User: The target is a phospholipid/glycerol acyltransferase domain-containing protein from Tissierellia.

Target sequence: MKAIVWLVKTFVNIFFRIKFHDIDKIPTDGRVIICPNHKSNWDSVLLYLNFPRHIHFLAKKELFKNKLLAKILYSQDVIPVDRKKPSLKTIKQCIEVLENDEVLGIFPQGTRLAELKESDVKSGVALIAFKANSNVIPVKIVSTYKAFSKVDIYFGDEIEPRVDENLSQKENYELWSKEIIKQIKELG

Starting minibinder: DEEAKIFKKMMKLFDKAGDGDEDTEEIMKEMEEIFKEAKNSGASPIMLILLAAFYILIEYIASLQ

Structure prediction before any mutation:
Amino acid sequence: MKAIVWLVKTFVNIFFRIKFHDIDKIPTDGRVIICPNHKSNWDSVLLYLNFPRHIHFLAKKELFKNKLLAKILYSQDVIPVDRKKPSLKTIKQCIEVLENDEVLGIFPQGTRLAELKESDVKSGVALIAFKANSNVIPVKIVSTYKAFSKVDIYFGDEIEPRVDENLSQKENYELWSKEIIKQIKELG
Amino acid sequence: DEEAKIFKKMMKLFDKAGDGDEDTEEIMKEMEEIFKEAKNSGASPIMLILLAAFYILIEYIASLQ
């Protein structure tokens, strides 16, 4: 496993010139949600391989059918998800990652978790953050995603899951989710 | 020059895979064709290692969609 991960990391670093900006905003311990914009299929790999802490991402359960790929994904603690039937089990696994003071990676626009509430595609991150009492760090990835292109990755300040007692749960999730998207857009 | 052609095909698929298209089966088919062509043309060990890393990445990306 280590040799294969090293080979993949080397490939990515040859074909992408990755630069992290404001990496000191990433806490060295404790639970946190990393919330990047999602423009390319490369985004999770670009962030994961060079991040200073291990990130738990989600991937389709179908990926785990290939024996070699499944071994790689499990060795990297990737969480399998059924995108057709998103489940309370998946939400619970995400919360458990955070309750173990680890890092969870969620794409606010592309995650299947947002489909667990019909009105709250943008609220999936909020649900997990509020349930696990975890701050979120907005991340912006800027690149053309062409081979040999530069990839600039910007980290923002932590956003706390604050409850406004004057608002319903749904309103709190929506407001907080909009703040995350706003902060991502303002990075870079 | 056969390796140059293979490399160009790999780069084209690299760019295509990044765009988030849902045609994952076509991407995997193109990857398999590139690998076959490299083997049939007697590609260098370095090229085969590069293609193996690329194959793993393409399988991962195909699953994200």

All structures and binding changes here are computed, not measured.

Would G20F with S63A disrupt binding to the target?

Advisor: No, predicted binding is about the same, so the starting design stays. In the binder's loop, G20 only grazes target N41, whereas F20 lies against target H38 through N41. On helix 3, A63 keeps target L63 and adds L73 and a backbone hydrogen bond with K60. The added contacts bring no clear benefit.

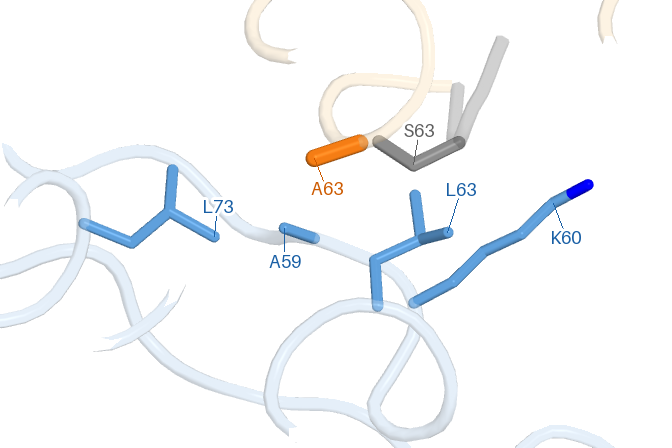
S63A near target K60, L63 and L73, with the old side chain gray, the new one orange and target residues blue. Throughout, dashed lines are the polar contacts of just the one model drawn; the text goes by what most predictions agree on, which may be fewer bonds.

User: Does the variant pairing G20F with Y60M lose affinity?

Advisor: No, it gains a great deal of predicted affinity and becomes the best design so far. F20 again covers target H38 through N41. On helix 3, Y60 hydrogen-bonds to target S44 and touches V45, L63 and L73; M60 settles against target Y48 and L73. Flexible methionine may fit this hydrophobic patch better than a rigid ring, though Y60M is not tested alone.

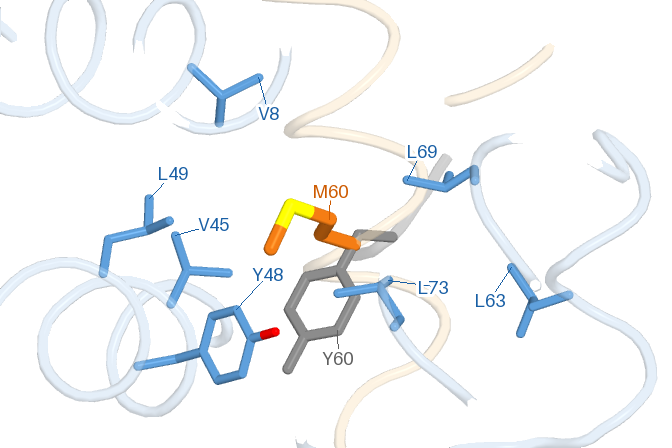
Y60M among target V45, Y48, L63 and L73.

User: After F20Y and F54Y, does the binder attach better?

Advisor: No, it is predicted to attach far less well, and both are dropped. Y20 gives up the packing along target H38 through N41, making just a backbone hydrogen bond to N41. On helix 3, Y54 still meets target F11, but binder M10 and F14 lose it. The added hydroxyls may be hard to accommodate in closely packed sites.

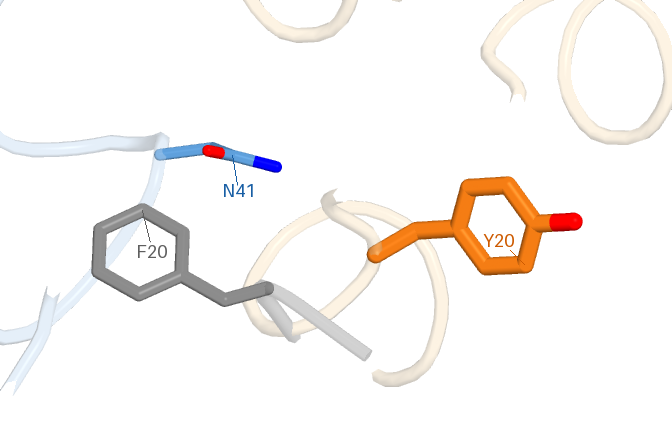
F20Y beside target N41, with the old binder laid onto the new pose.

User: Would M11A with I49L disrupt binding?

Advisor: Yes, modelled binding falls sharply, so neither is kept. M11 on helix 1 rests on target F15 and F148, which alanine hardly reaches. I49 on helix 3 touches target L7, while leucine finds no lasting partner. Both substitutions thin the hydrophobic packing, which probably explains the loss.

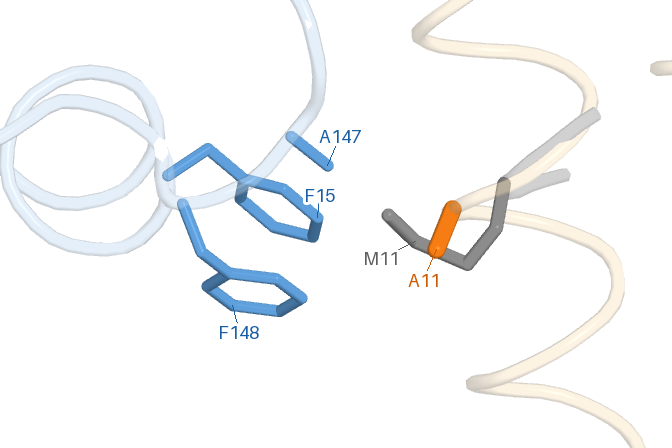
M11A beside target F15, A147 and F148.

User: Does the M10L and L64I variant lose affinity?

Advisor: Yes, much of its predicted affinity is lost, and it is set aside. M10 on helix 1 reaches target F11 and F15, but L10 holds neither. On helix 3, I64 keeps target S44 and trades V45 for F57. The branched replacements may fit these surfaces poorly.

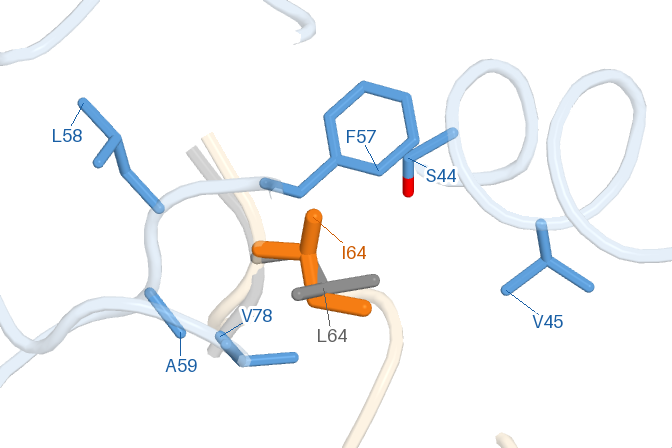
L64I near target S44, V45 and F57.

User: With A62H and L64M, does the binder attach better?

Advisor: Yes, it is expected to attach better, making this the best design so far. On helix 3, H62 leans on target L63, which alanine only brushes. M64 keeps target S44 and exchanges V45 for Y48, F57 and Y74, aromatic rings that generally suit methionine's sulfur. Binder E32 also gains a salt bridge with target K65, so the benefit may have several sources.

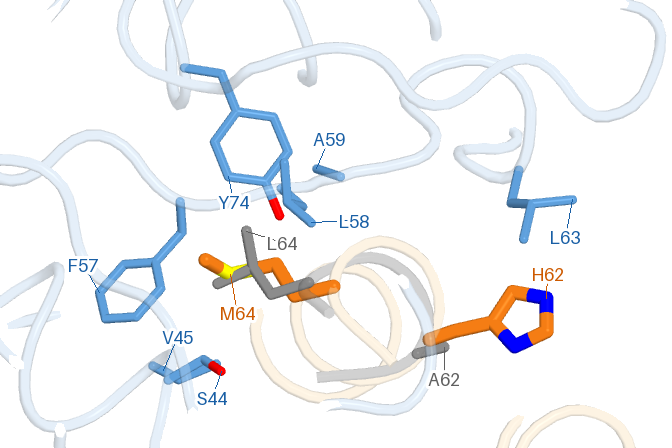
L64M and A62H among target S44, F57, L63 and Y74.

User: Would F7W with E59Y disrupt binding?

Advisor: Yes, predicted binding weakens, and neither is carried forward. W7 on helix 1 keeps target F15 and adds F148. On helix 3, Y59 leaves target F64 and K65 for L63, L69, A70 and L73. Meanwhile binder M11 loses target F148, and binder D15 loses target K146 and A147. The bigger rings may gain their contacts by displacing useful ones.

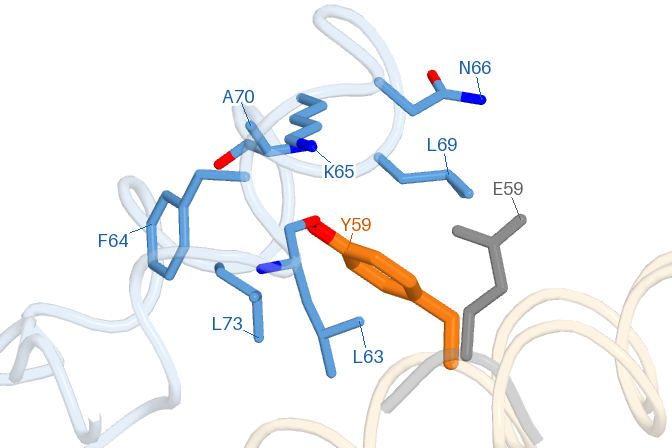
E59Y near target L63, F64, K65, L69 and L73.

User: Does the A53G and M60E variant lose affinity?

Advisor: Yes, computed affinity drops steeply, and the pair is discarded. The variant has no reliably predicted placement, so its contacts are unknown. Beforehand, A53 sits against target L7 and F11, and M60 among target Y48, L49, F64, L73 and Y74. Glycine may loosen helix 3, and glutamate would bring a charge into largely nonpolar surroundings.

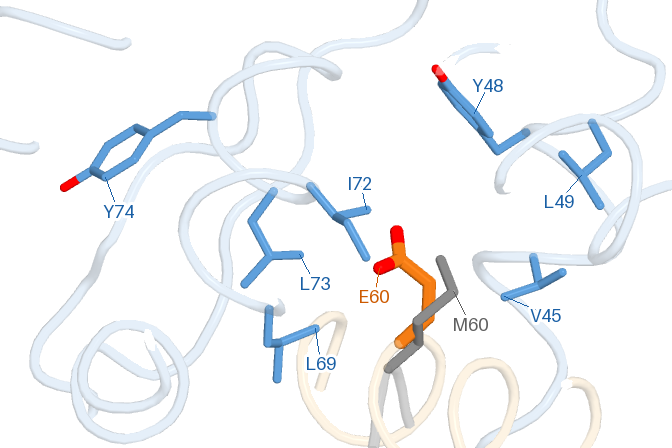
M60E with target Y48, L49, L73 and Y74.

User: After D15N and L57A, does the binder attach better?

Advisor: Yes, it is predicted to attach better and becomes the best design so far. N15 on helix 1 retains aspartate's packing against target K146 and its hydrogen bond to the A147 backbone. On helix 3, A57 keeps target W42 but gives up V8, F11 and V12, while binder M60 and M64 gain target V45. A smaller side chain might let the helix settle, but removing the charge at 15 could also matter.

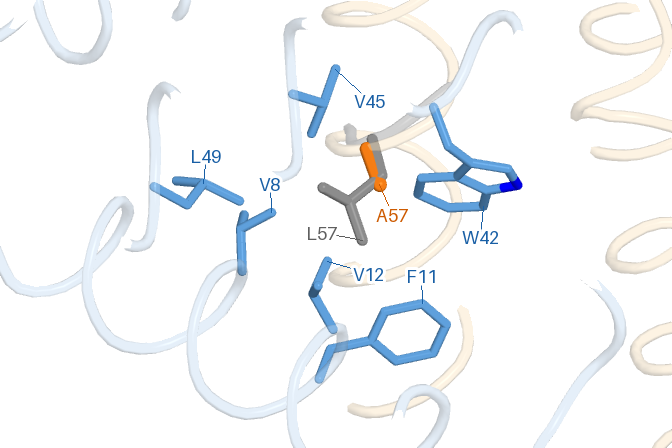
L57A among target V8, F11, V12 and W42.

User: Would F20D with Q65E disrupt binding?

Advisor: Yes, binding is weaker in the model, so both are dropped. D20 only skims target H38 through N41, where phenylalanine packs. At the binder's tip, E65 trades a hydrogen bond to target N41 and contact with R112 for a backbone bond with L58. Aspartate probably cannot replace the ring's broad surface, despite the basic residues nearby.

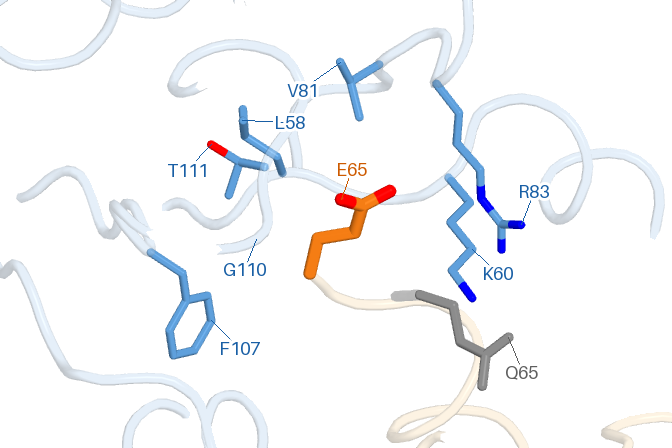
Q65E near target L58, K60 and R83, with the old binder laid onto the new pose.

User: Does the D19M and F20R variant lose affinity?

Advisor: Yes, the predicted loss is large, and neither is kept. M19 preserves the loop's backbone hydrogen bond to target N41. R20 bonds to the target's H38 backbone and touches H38 and K39, but loses S40, N41 and R112. Binder G18 also loses its bond with target N41. This again suggests that the loop fits best with phenylalanine.

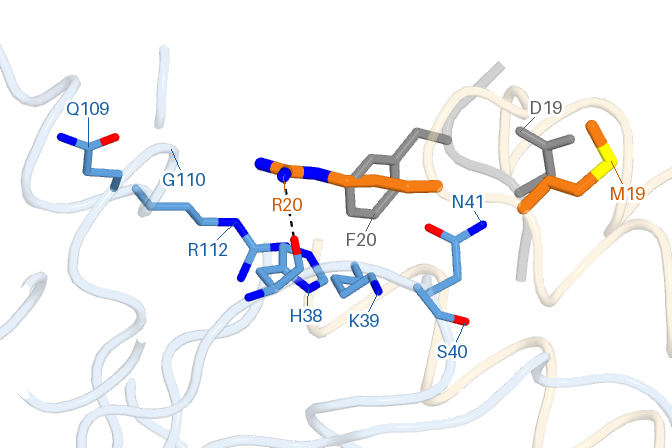
F20R and D19M beside target H38, K39, S40, N41 and R112.

User: With S63I and Q65N, does the binder attach better?

Advisor: No, it is expected to attach less well, so the pair is set aside. S63 hydrogen-bonds with target Y74 and, backbone to backbone, with K60; I63 makes neither bond and rests on target L63 and L73. Like glutamine, N65 engages target N41 and R112, and it adds bonds to H38 and R83. These gains may not offset the losses, which include binder E32's salt bridge.

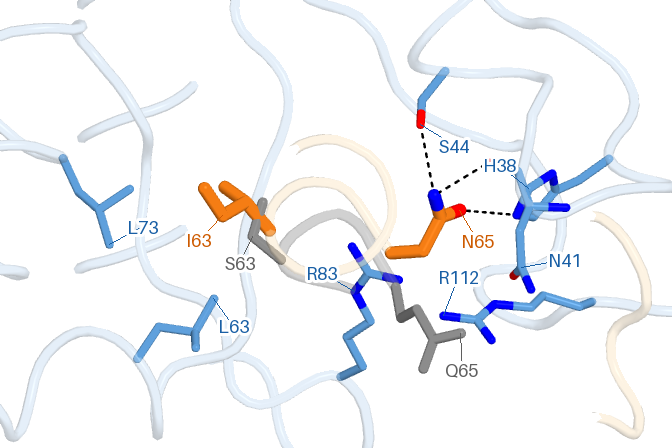
Q65N and S63I among target H38, N41, L63, L73, R83 and R112.

User: Would T24V with F54L disrupt binding?

Advisor: No, the pair enhances predicted binding and gives the best design so far. Position 24 on helix 2 hardly meets target N41 either way, and L54 touches target F11 and W42 as phenylalanine does. Binder F14 gains a backbone hydrogen bond to target W42 but loses K146. The contacts do not clearly explain the improvement.

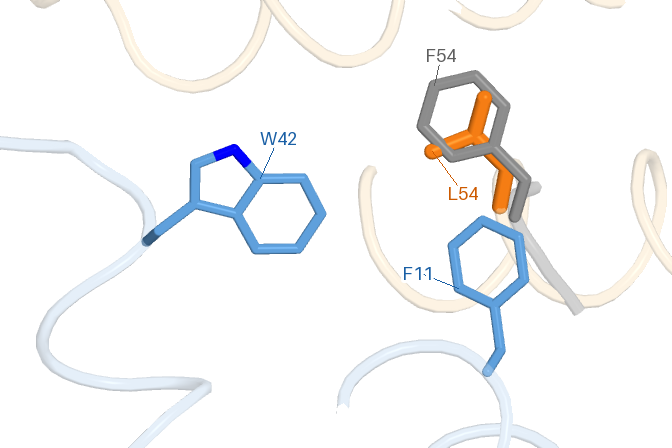
F54L beside target F11 and W42.

User: Does the F7M and A53Q variant lose affinity?

Advisor: Yes, modelled affinity falls, and both are dropped. M7 lacks phenylalanine's steady contact with target F15. Q53 keeps target L7 and F11 and adds a hydrogen bond to the L7 backbone, but binder L54 loses target W42 and binder M60 loses target L73. The missing ring or crowding along helix 3 could be responsible.

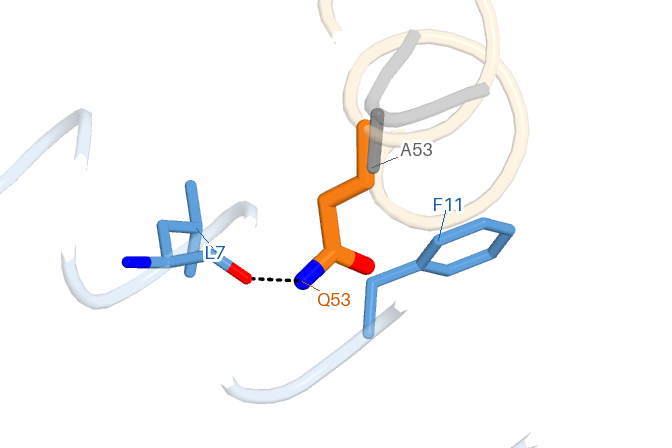
A53Q beside target L7 and F11.

User: After A17V and E59L, does the binder attach better?

Advisor: No, it is predicted to attach less well, so neither is kept. V17 on helix 1 retains the backbone bond to target N41 and adds contact with W42. L59 loses target F64 and only grazes L69. Binder F14 and G18 lose backbone bonds to target W42 and N41 respectively, perhaps because valine's bulk shifts the helix end.

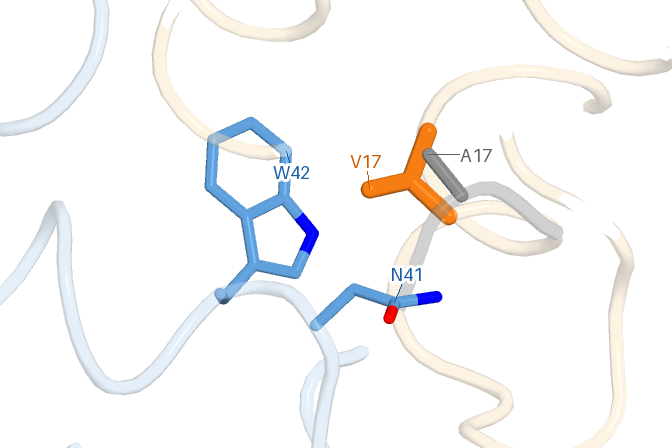
A17V beside target N41 and W42.

User: Would L50I with A53K disrupt binding?

Advisor: Yes, predicted binding is severely disrupted, and the variant is discarded. Its position on the target is too uncertain to assign contacts. Beforehand, L50 on helix 3 touches target F11, and A53 touches target L7 and F11. A long, charged lysine plausibly suits this hydrophobic spot poorly, though isoleucine may contribute.

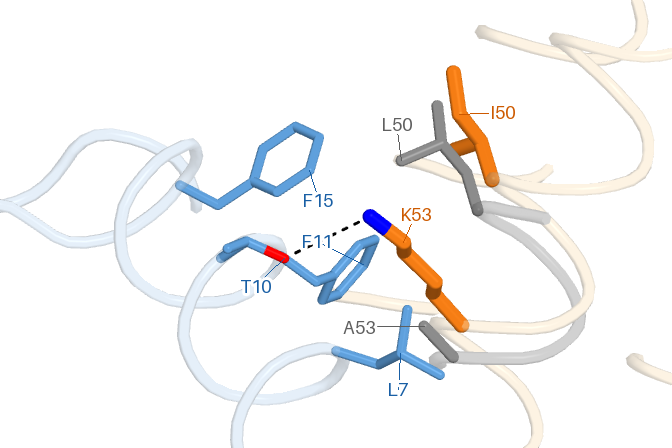
A53K and L50I with target L7, T10, F11 and F15.

User: Does the variant combining L50I with M64A lose affinity?

Advisor: Yes, computed affinity is far lower, so neither is carried forward. I50 still meets target F11. A64 only brushes target S44 and L58, giving up methionine's packing against S44, V45, Y48 and Y74. That vacated space is a likely cause, but both variants containing L50I fare badly, so it may share the blame.

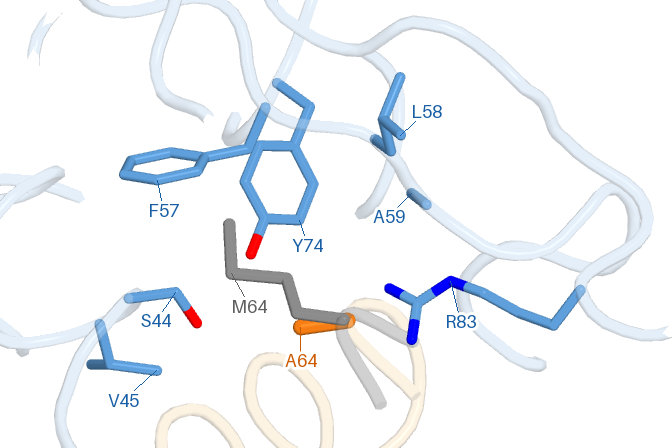
M64A near target S44, V45, L58 and Y74.

User: Which design is best overall?

Advisor: The one carrying D15N, G20F, T24V, F54L, L57A, Y60M, A62H and L64M. It is predicted to bind far better than the start, with a confidently modelled interface.

Final sequence: DEEAKIFKKMMKLFNKAGDFDEDVEEIMKEMEEIFKEAKNSGASPIMLILLAALYIAIEMIHSMQ

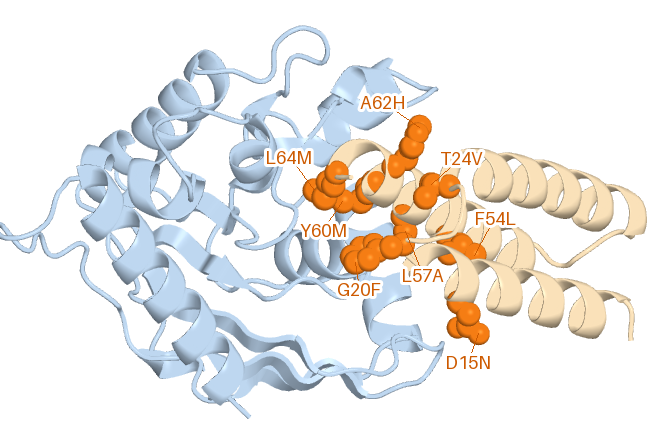
The final complex, with the target pale blue, the binder pale orange and side chains that differ from the start as orange spheres.

User: What does this target want from a binder?

Advisor: Substitutions come in pairs, so individual preferences are inferences. On helix 1, the predictions favor aromatic F7 and F14 and flexible M11 against the target patch formed by F11, F15 and F148, with binder M10 retained. In the loop, they favor phenylalanine at 20 along target H38 through N41, beside backbone hydrogen bonds from binder residues 17 to 19.

On helix 3, they favor leucines at 50 and 54 and small alanines at 53 and 57, facing target L7, F11 and W42. Methionines at 60 and 64 suit the surface around target V45, Y48 and Y74. Binder N15, E32, S63 and Q65 supply polar links, while binder E59 and H62 rest on target F64 and L63.

The predictions argue against tyrosine or charged residues at binder position 20, glycine or long polar side chains at 53, glutamate at 60, alanine at 11 or 64, and isoleucine at 50, 63 or 64. They also disfavor extra bulk that gains contacts at the expense of existing hydrogen bonds.